Student: What surface does the binder cover on this FAS1-like dehydratase domain-containing protein from unclassified Haematobacter?

Target sequence: MSVRLDRLLAHDFGRLERSYDARDTILYALGCGAGAGELPLVCERGLVALPSMATVLCNVSDWLCDPAGLLDGTRALHGSERIELDGPLPASGRVTAAPRIAEVHDKGEGRGAIVVVERDILDAATGARLARVTNRVFFRGDGGIGGTGHPAPVP

Starting minibinder: GFVIEVVIPERLRDRLTAELRARGVRFDVEDAPGDDGAPRVDFTLYPPAKFPRRSPRERAMAELAERDPELFANVFLRNVLPGLFQ

Modelled complex:
Amino acid sequence: MSVRLDRLLAHDFGRLERSYDARDTILYALGCGAGAGELPLVCERGLVALPSMATVLCNVSDWLCDPAGLLDGTRALHGSERIELDGPLPASGRVTAAPRIAEVHDKGEGRGAIVVVERDILDAATGARLARVTNRVFFRGDGGIGGTGHPAPVP
Amino acid sequence: GFVIEVVIPERLRDRLTAELRARGVRFDVEDAPGDDGAPRVDFTLYPPAKFPRRSPRERAMAELAERDPELFANVFLRNVLPGLFQ
């Protein structure tokens, strides 16, 4: 196991928090192409949050683009996203997450590595899990760093 | 290709299956019990990244999938998930 792998696995994302209101929920829906024909997505009365909004709550996209010398973010490709939905997302509220690097799949020097980042989106008031989001990112420049011994994810 | 997985309670399997079939979305499904053992299913959704680009919409979606896979995924999911938990 390389020193780089040890440092990567030890990275502390901290506890992330996001407050969002009905306006944020509507703006997300509009950004995804919702319109007047879908009033529950764009009107505060009876507002229903798009379940895919879980992917933007407390995300780590900025870190994945610039992982501070641990990985080369300029050669990263977002390979997959897994969204576990336990029920509807509230149309407004406050959520927290503590993202972690769950797996590293080393494909070998010159062949890149897949880094799996997982986060549970929790309701800040109740602690209940609303969703689990897993991002699988292929770092083309970071093969040969060693892996965690988990099965390789599907590309 | 960017791959999207959606994991939902087993009770919603038939509803999501019907929505995906009605929209012509290619998918696979497998059991995915949760941490607590609750019955869940994992849908793997295959966006139409390699189909013929015969219409302006198809070309736009193919370009979005290539240029911004994360936004493409969110737009794609908007069309299949919004009523799932109503």

Tutor: The binder's first strand pairs with the target's exposed strand edge from G79 to L85, beside a row of charged side chains. Its third helix lies over a neighboring patch around target Y28, C32, L50 and P51. All structures and binding effects here come from computation, not measurement. Each substitution is in the binder, and each variant is compared with the parent, the best design so far.

Student: In the third helix, N74 hydrogen-bonds to target Y28 and T55, and just beyond it P82 rests on target L50. Does the binder attach better after N74H/P82S?

Tutor: Yes, far better in the prediction, and this becomes the parent. H74 keeps the packing and hydrogen bond with Y28 but lets go of T55, while S82 only grazes the target. Binder E70 is no longer near the like-charged target E81. That relief may help, as may a ring against tyrosine, but neither substitution can take the credit alone.

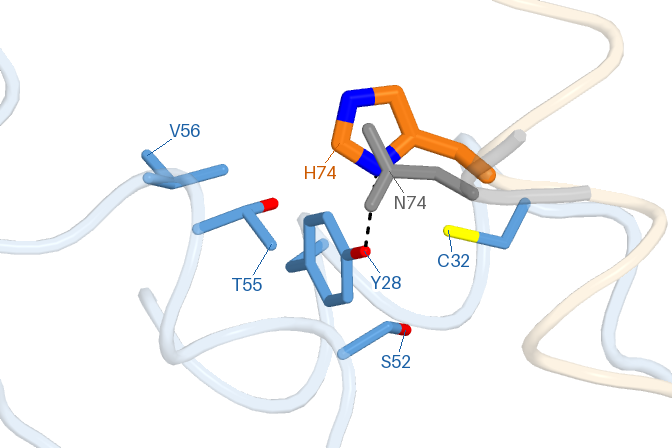
N74H near target Y28 and T55, with the old side chain gray, the new one orange and target residues blue. Throughout, dashed lines are the polar contacts of just the one model drawn; the text counts only contacts that most of the models share.

Student: Binder D42 forms a salt bridge with target R82. Binder R78 bridges to target E38, hydrogen-bonds to the C32 backbone and lies along C32, G33, A34 and L50. Does D42F/R78Y weaken or strengthen binding?

Tutor: Neither; predicted binding is steady, and the parent stays. F42 packs against R82, while Y78 covers the same patch, adds target L41 and hydrogen-bonds to E38. The new packing may offset the lost charge pairs.

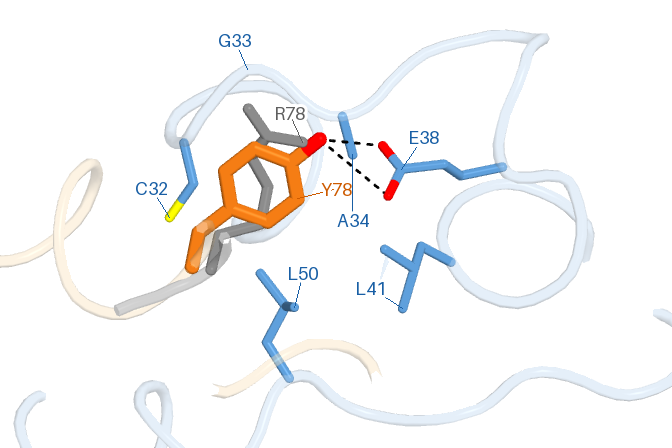
R78Y beside target C32, E38, L41 and L50.

Student: Binder I4 only brushes target E81, while R40 on the third strand forms salt bridges with target E84 and D86. Is binding better with I4V/R40E?

Tutor: No, it is predicted to be far worse. V4 remains marginal, but E40 puts a negative charge beside those acids. Repulsion replacing attraction is the likely cause.

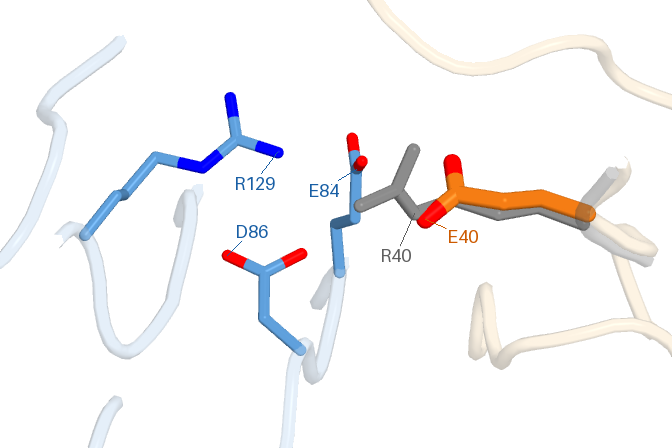
R40E beside target E84, D86 and R129.

Student: Binder F2 lies across target H78 to E81, and R78 spans the C32 patch. Is F2A/R78Q likely to gain or lose affinity?

Tutor: It is predicted to lose a great deal. A2 scarcely reaches target G79, and Q78 keeps only L50. Shorter side chains leave both sites less covered, so either could be responsible.

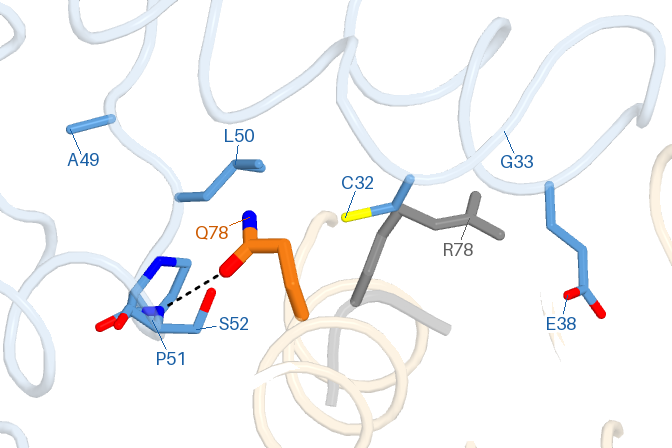
R78Q near target C32, E38 and L50.

Student: H74 hydrogen-bonds to target Y28, a helical turn from R78 on the C32 patch. Is H74F/R78I worth synthesizing for tighter binding?

Tutor: No, it is expected to bind far worse. Neither new residue holds a steady contact, and the binder shifts. Phenylalanine cannot make histidine's hydrogen bond, and isoleucine, branched near the backbone, may fit the patch poorly.

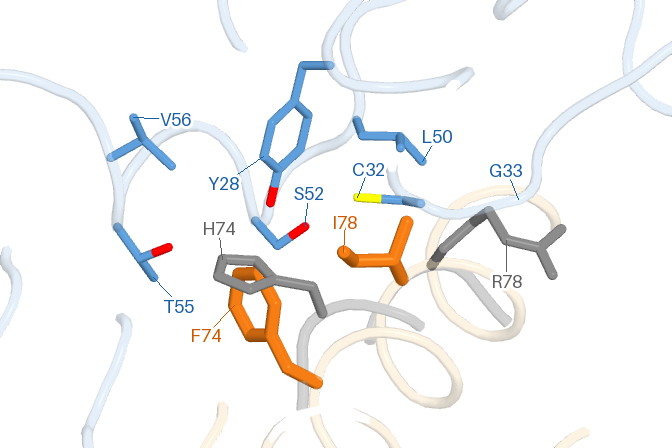
H74F and R78I near target Y28, C32 and L50.

Student: R40 pairs with target E84 and D86, and V75 in the third helix touches target C32. Does R40P/V75L undermine what the parent does well?

Tutor: Yes, predicted binding falls. L75 still touches C32, but P40 has no lasting contact. Losing the salt bridges probably matters, and proline may also disturb the strand.

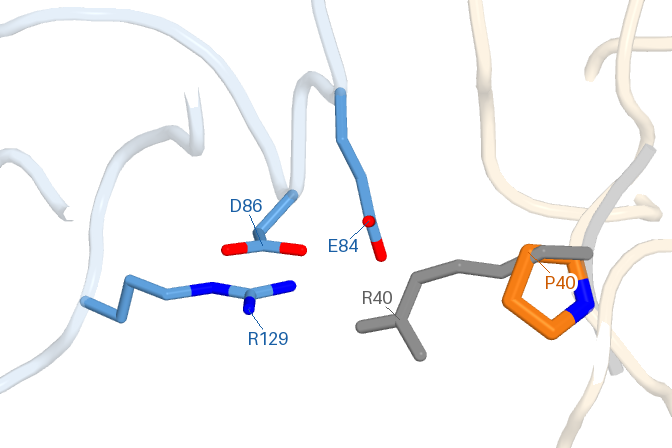
R40P near target E84 and D86.

Student: Binder I4 and L84 only graze target E81 and L85, respectively, while D35 in a loop pairs with target R132. Does the binder attach better after I4E/D35E/L84Y?

Tutor: No, it is predicted to attach far less well, with no reliable placement on the target. An acid near E81 could be repelled, but there are no trustworthy contacts to confirm that.

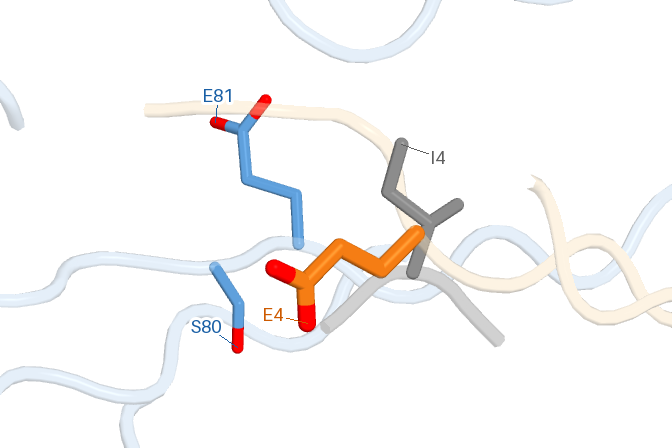
I4E beside target S80 and E81.

Student: A32 on the second strand barely meets target R82, and binder L77 rests on target S52. Does A32K/L77P weaken or strengthen binding?

Tutor: It weakens predicted binding sharply, leaving the binding position uncertain. Proline could break the third helix, and lysine could be repelled by R82.

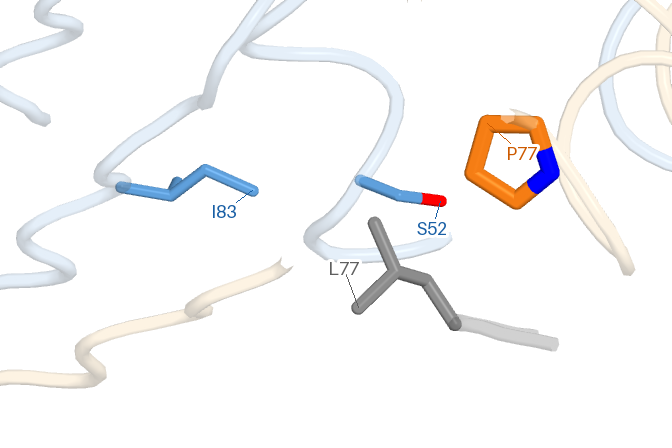
L77P near target S52 and I83, with the variant laid onto the parent's pose.

Student: Binder P9 skims target L85 and D86, R78 covers the C32 patch, and binder L81 sits on target P51. Is binding better with P9V/R78I/L81F?

Tutor: No, far worse by prediction, and the model finds no convincing arrangement. Isoleucine at 78 again accompanies a large loss, though the bulkier F81 or the change at 9 could contribute.

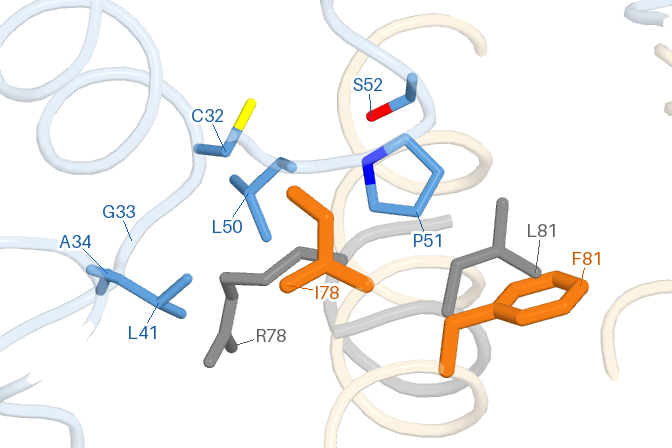
R78I and L81F near target C32, L50 and P51.

Student: Binder V7 pairs through its backbone with target I83 and L85. F85, in the tail, nestles against target P51, L85, G87 and P88. Should V7I/F85I gain or lose affinity?

Tutor: A large loss is predicted. I7 keeps valine's contacts, while I85 holds P51 but trades the rest for target L41 and V48. That suggests the aromatic ring suits its original site better.

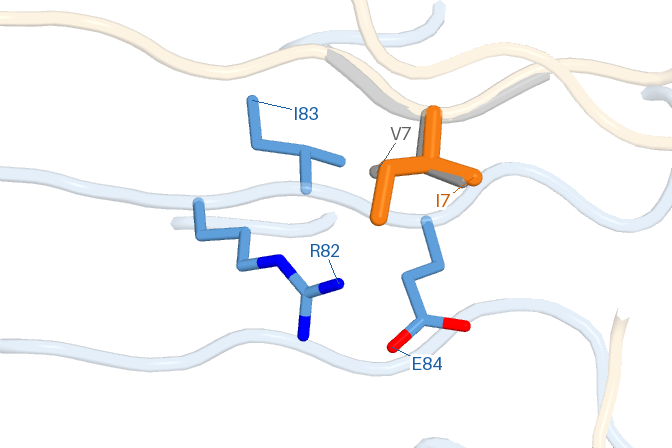
V7I beside target R82, I83 and E84.

Student: F2 covers target H78 to E81, and D42 pairs with target R82. Is F2Q/D42W worth making?

Tutor: No, it is expected to bind worse. W42 packs on R82, but Q2 hardly touches the target, and binder V3 loses its backbone hydrogen bond to target G79. The start of the strand pairing seems to fray without a large nonpolar residue at 2.

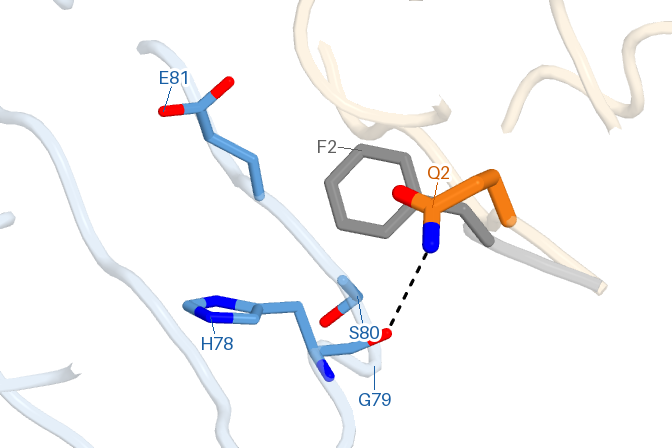
F2Q beside target H78, G79, S80 and E81.

Student: Besides F2 on that same stretch, there is binder I8, which just brushes target L85. Does F2M/I8V undermine the parent?

Tutor: No, it keeps pace in the prediction, though the parent stays. M2 packs only on target S80, and V8 remains peripheral. Methionine may supply enough nonpolar bulk to stand in for the ring.

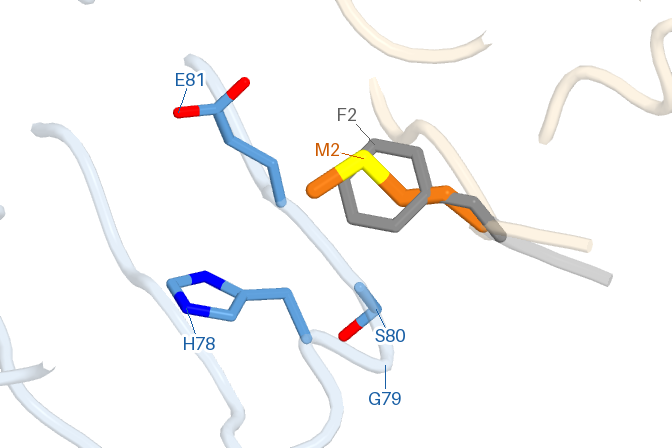
F2M beside target H78, G79, S80 and E81.

Student: E19 in the first helix, and E30 and P33 on the second strand, make no steady contact with the target. Does the binder attach better after E19N/E30R/P33V?

Tutor: Yes, it is predicted to, and this becomes the parent. The new residues make no steady contact either. Elsewhere, binder D35 adds a salt bridge to target R129, L77 gains target I83, and R40 stops packing on E84 while keeping its salt bridges. The effect may be indirect, through the binder's shape or charge.

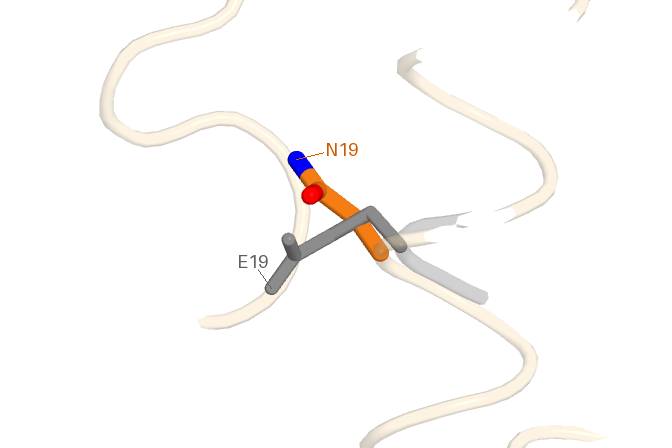
E19N, with no target residue close enough to be drawn.

Student: I4 grazes target E81, V7 pairs with the target's strand and packs on R82 and E84, and R40 bridges to E84 and D86. Does I4V/V7E/R40N weaken or strengthen binding?

Tutor: It greatly weakens predicted binding, and no dependable pose emerges. Adding an acid near E84 while removing its positive partner plausibly makes this edge repulsive.

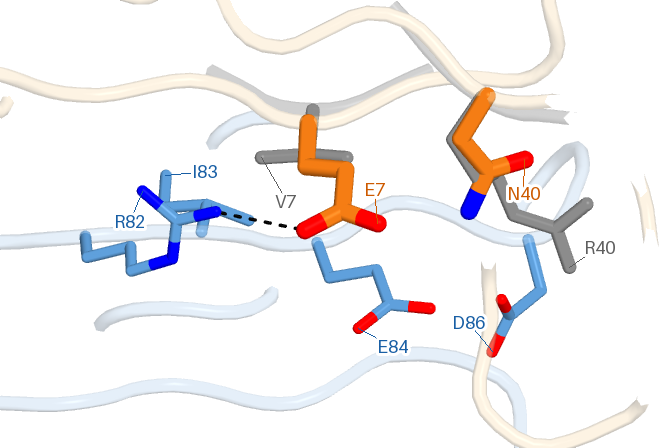
V7E and R40N near target R82, E84 and D86.

Student: Binder V6 lightly touches target I83 and L85, A62 in the second helix has no steady contact, and R78 links the C32 patch to E38. Is binding better with V6I/A62F/R78L?

Tutor: No, it is predicted to be about the same, so the parent stays. I6 packs on I83, and F62 makes no steady contact. L78 gives up arginine's polar bonds but still covers C32, G33, A34 and L50. As with tyrosine, coverage seems more important than charge here, although I6 may compensate.

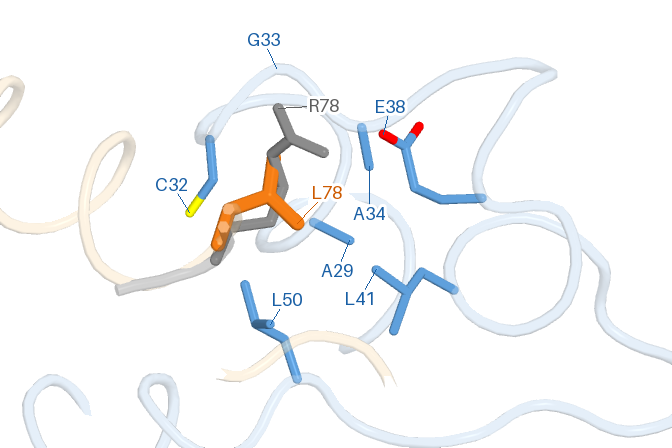
R78L beside target C32, G33, A34 and L50.

Student: D35 now pairs with target R129 and R132, and R40 with target E84 and D86. Is D35N/R40E likely to gain or lose affinity?

Tutor: It is predicted to lose affinity. N35 only skims the arginines, and E40 faces like charges. Both changes remove charge complementarity, which probably explains the drop.

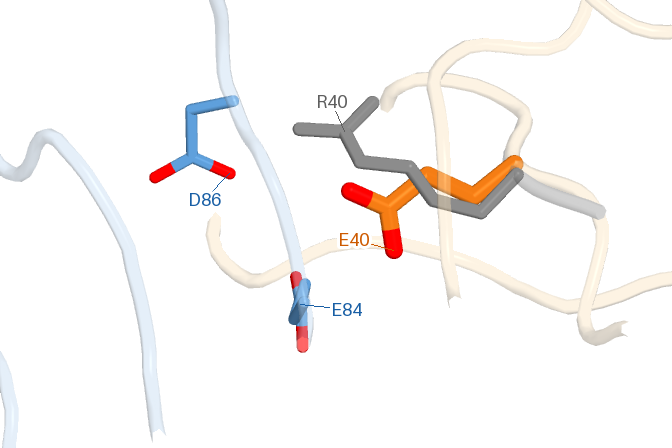
R40E beside target E84 and D86.

Student: V3 makes backbone hydrogen bonds with target G79 and E81, P9 skims target L85 and D86, and L77 packs on target S52 and I83. Is V3N/P9E/L77N worth synthesizing?

Tutor: No, it is expected to bind far worse. The binder shifts, N3 loses the bond to G79, E9 stays marginal, N77 loses its packing, and H74 leaves target Y28. Strand and helix both seem to loosen.

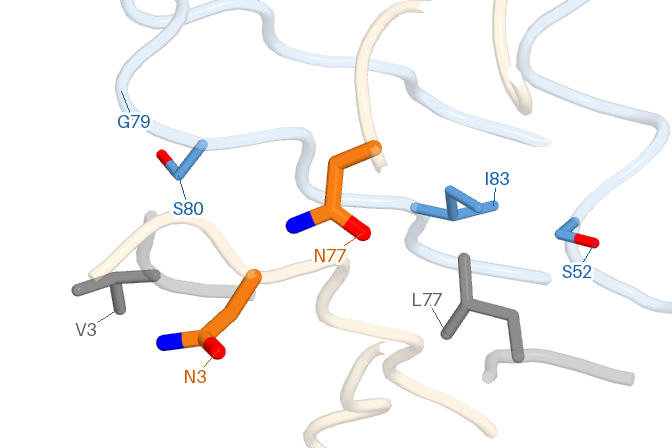
V3N and L77N near target S52, G79 and I83.

Student: Which design is best overall?

Tutor: The one carrying N74H/P82S and E19N/E30R/P33V. It is predicted to bind far better than the start, with a confidently modelled interface.

Final sequence: GFVIEVVIPERLRDRLTANLRARGVRFDVRDAVGDDGAPRVDFTLYPPAKFPRRSPRERAMAELAERDPELFAHVFLRNVLSGLFQ

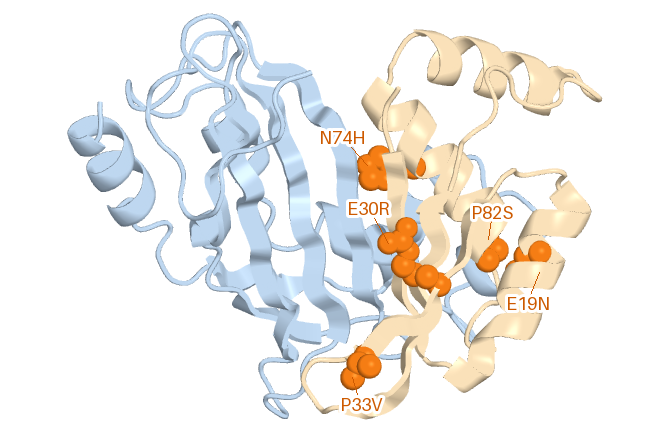
The final complex, with the target pale blue, the binder pale orange and side chains that differ from the start as orange spheres.

Student: What does this target want from a binder?

Tutor: The predictions favor a strand that pairs with the target's edge through binder V3, E5 and V7, preceded by a large nonpolar residue, phenylalanine or methionine, at 2. They favor matched charges: R40 against target E84 and D86, D35 against R129 and R132, and E5 against R82, where phenylalanine appears able to replace D42.

On the neighboring patch, they favor histidine at 74 against target Y28, leucines at 77 and 81, and phenylalanine at 85 against target L85 and P88. Position 78 should cover target C32 to A34 and L50, as arginine, tyrosine and leucine do.

Since substitutions came in groups, individual effects remain inferences. Still, the predictions argue against acids facing target E81, E84 or D86, proline at 40 or 77, small or polar residues at 2, glutamine at 78, and isoleucine at 78 or 85.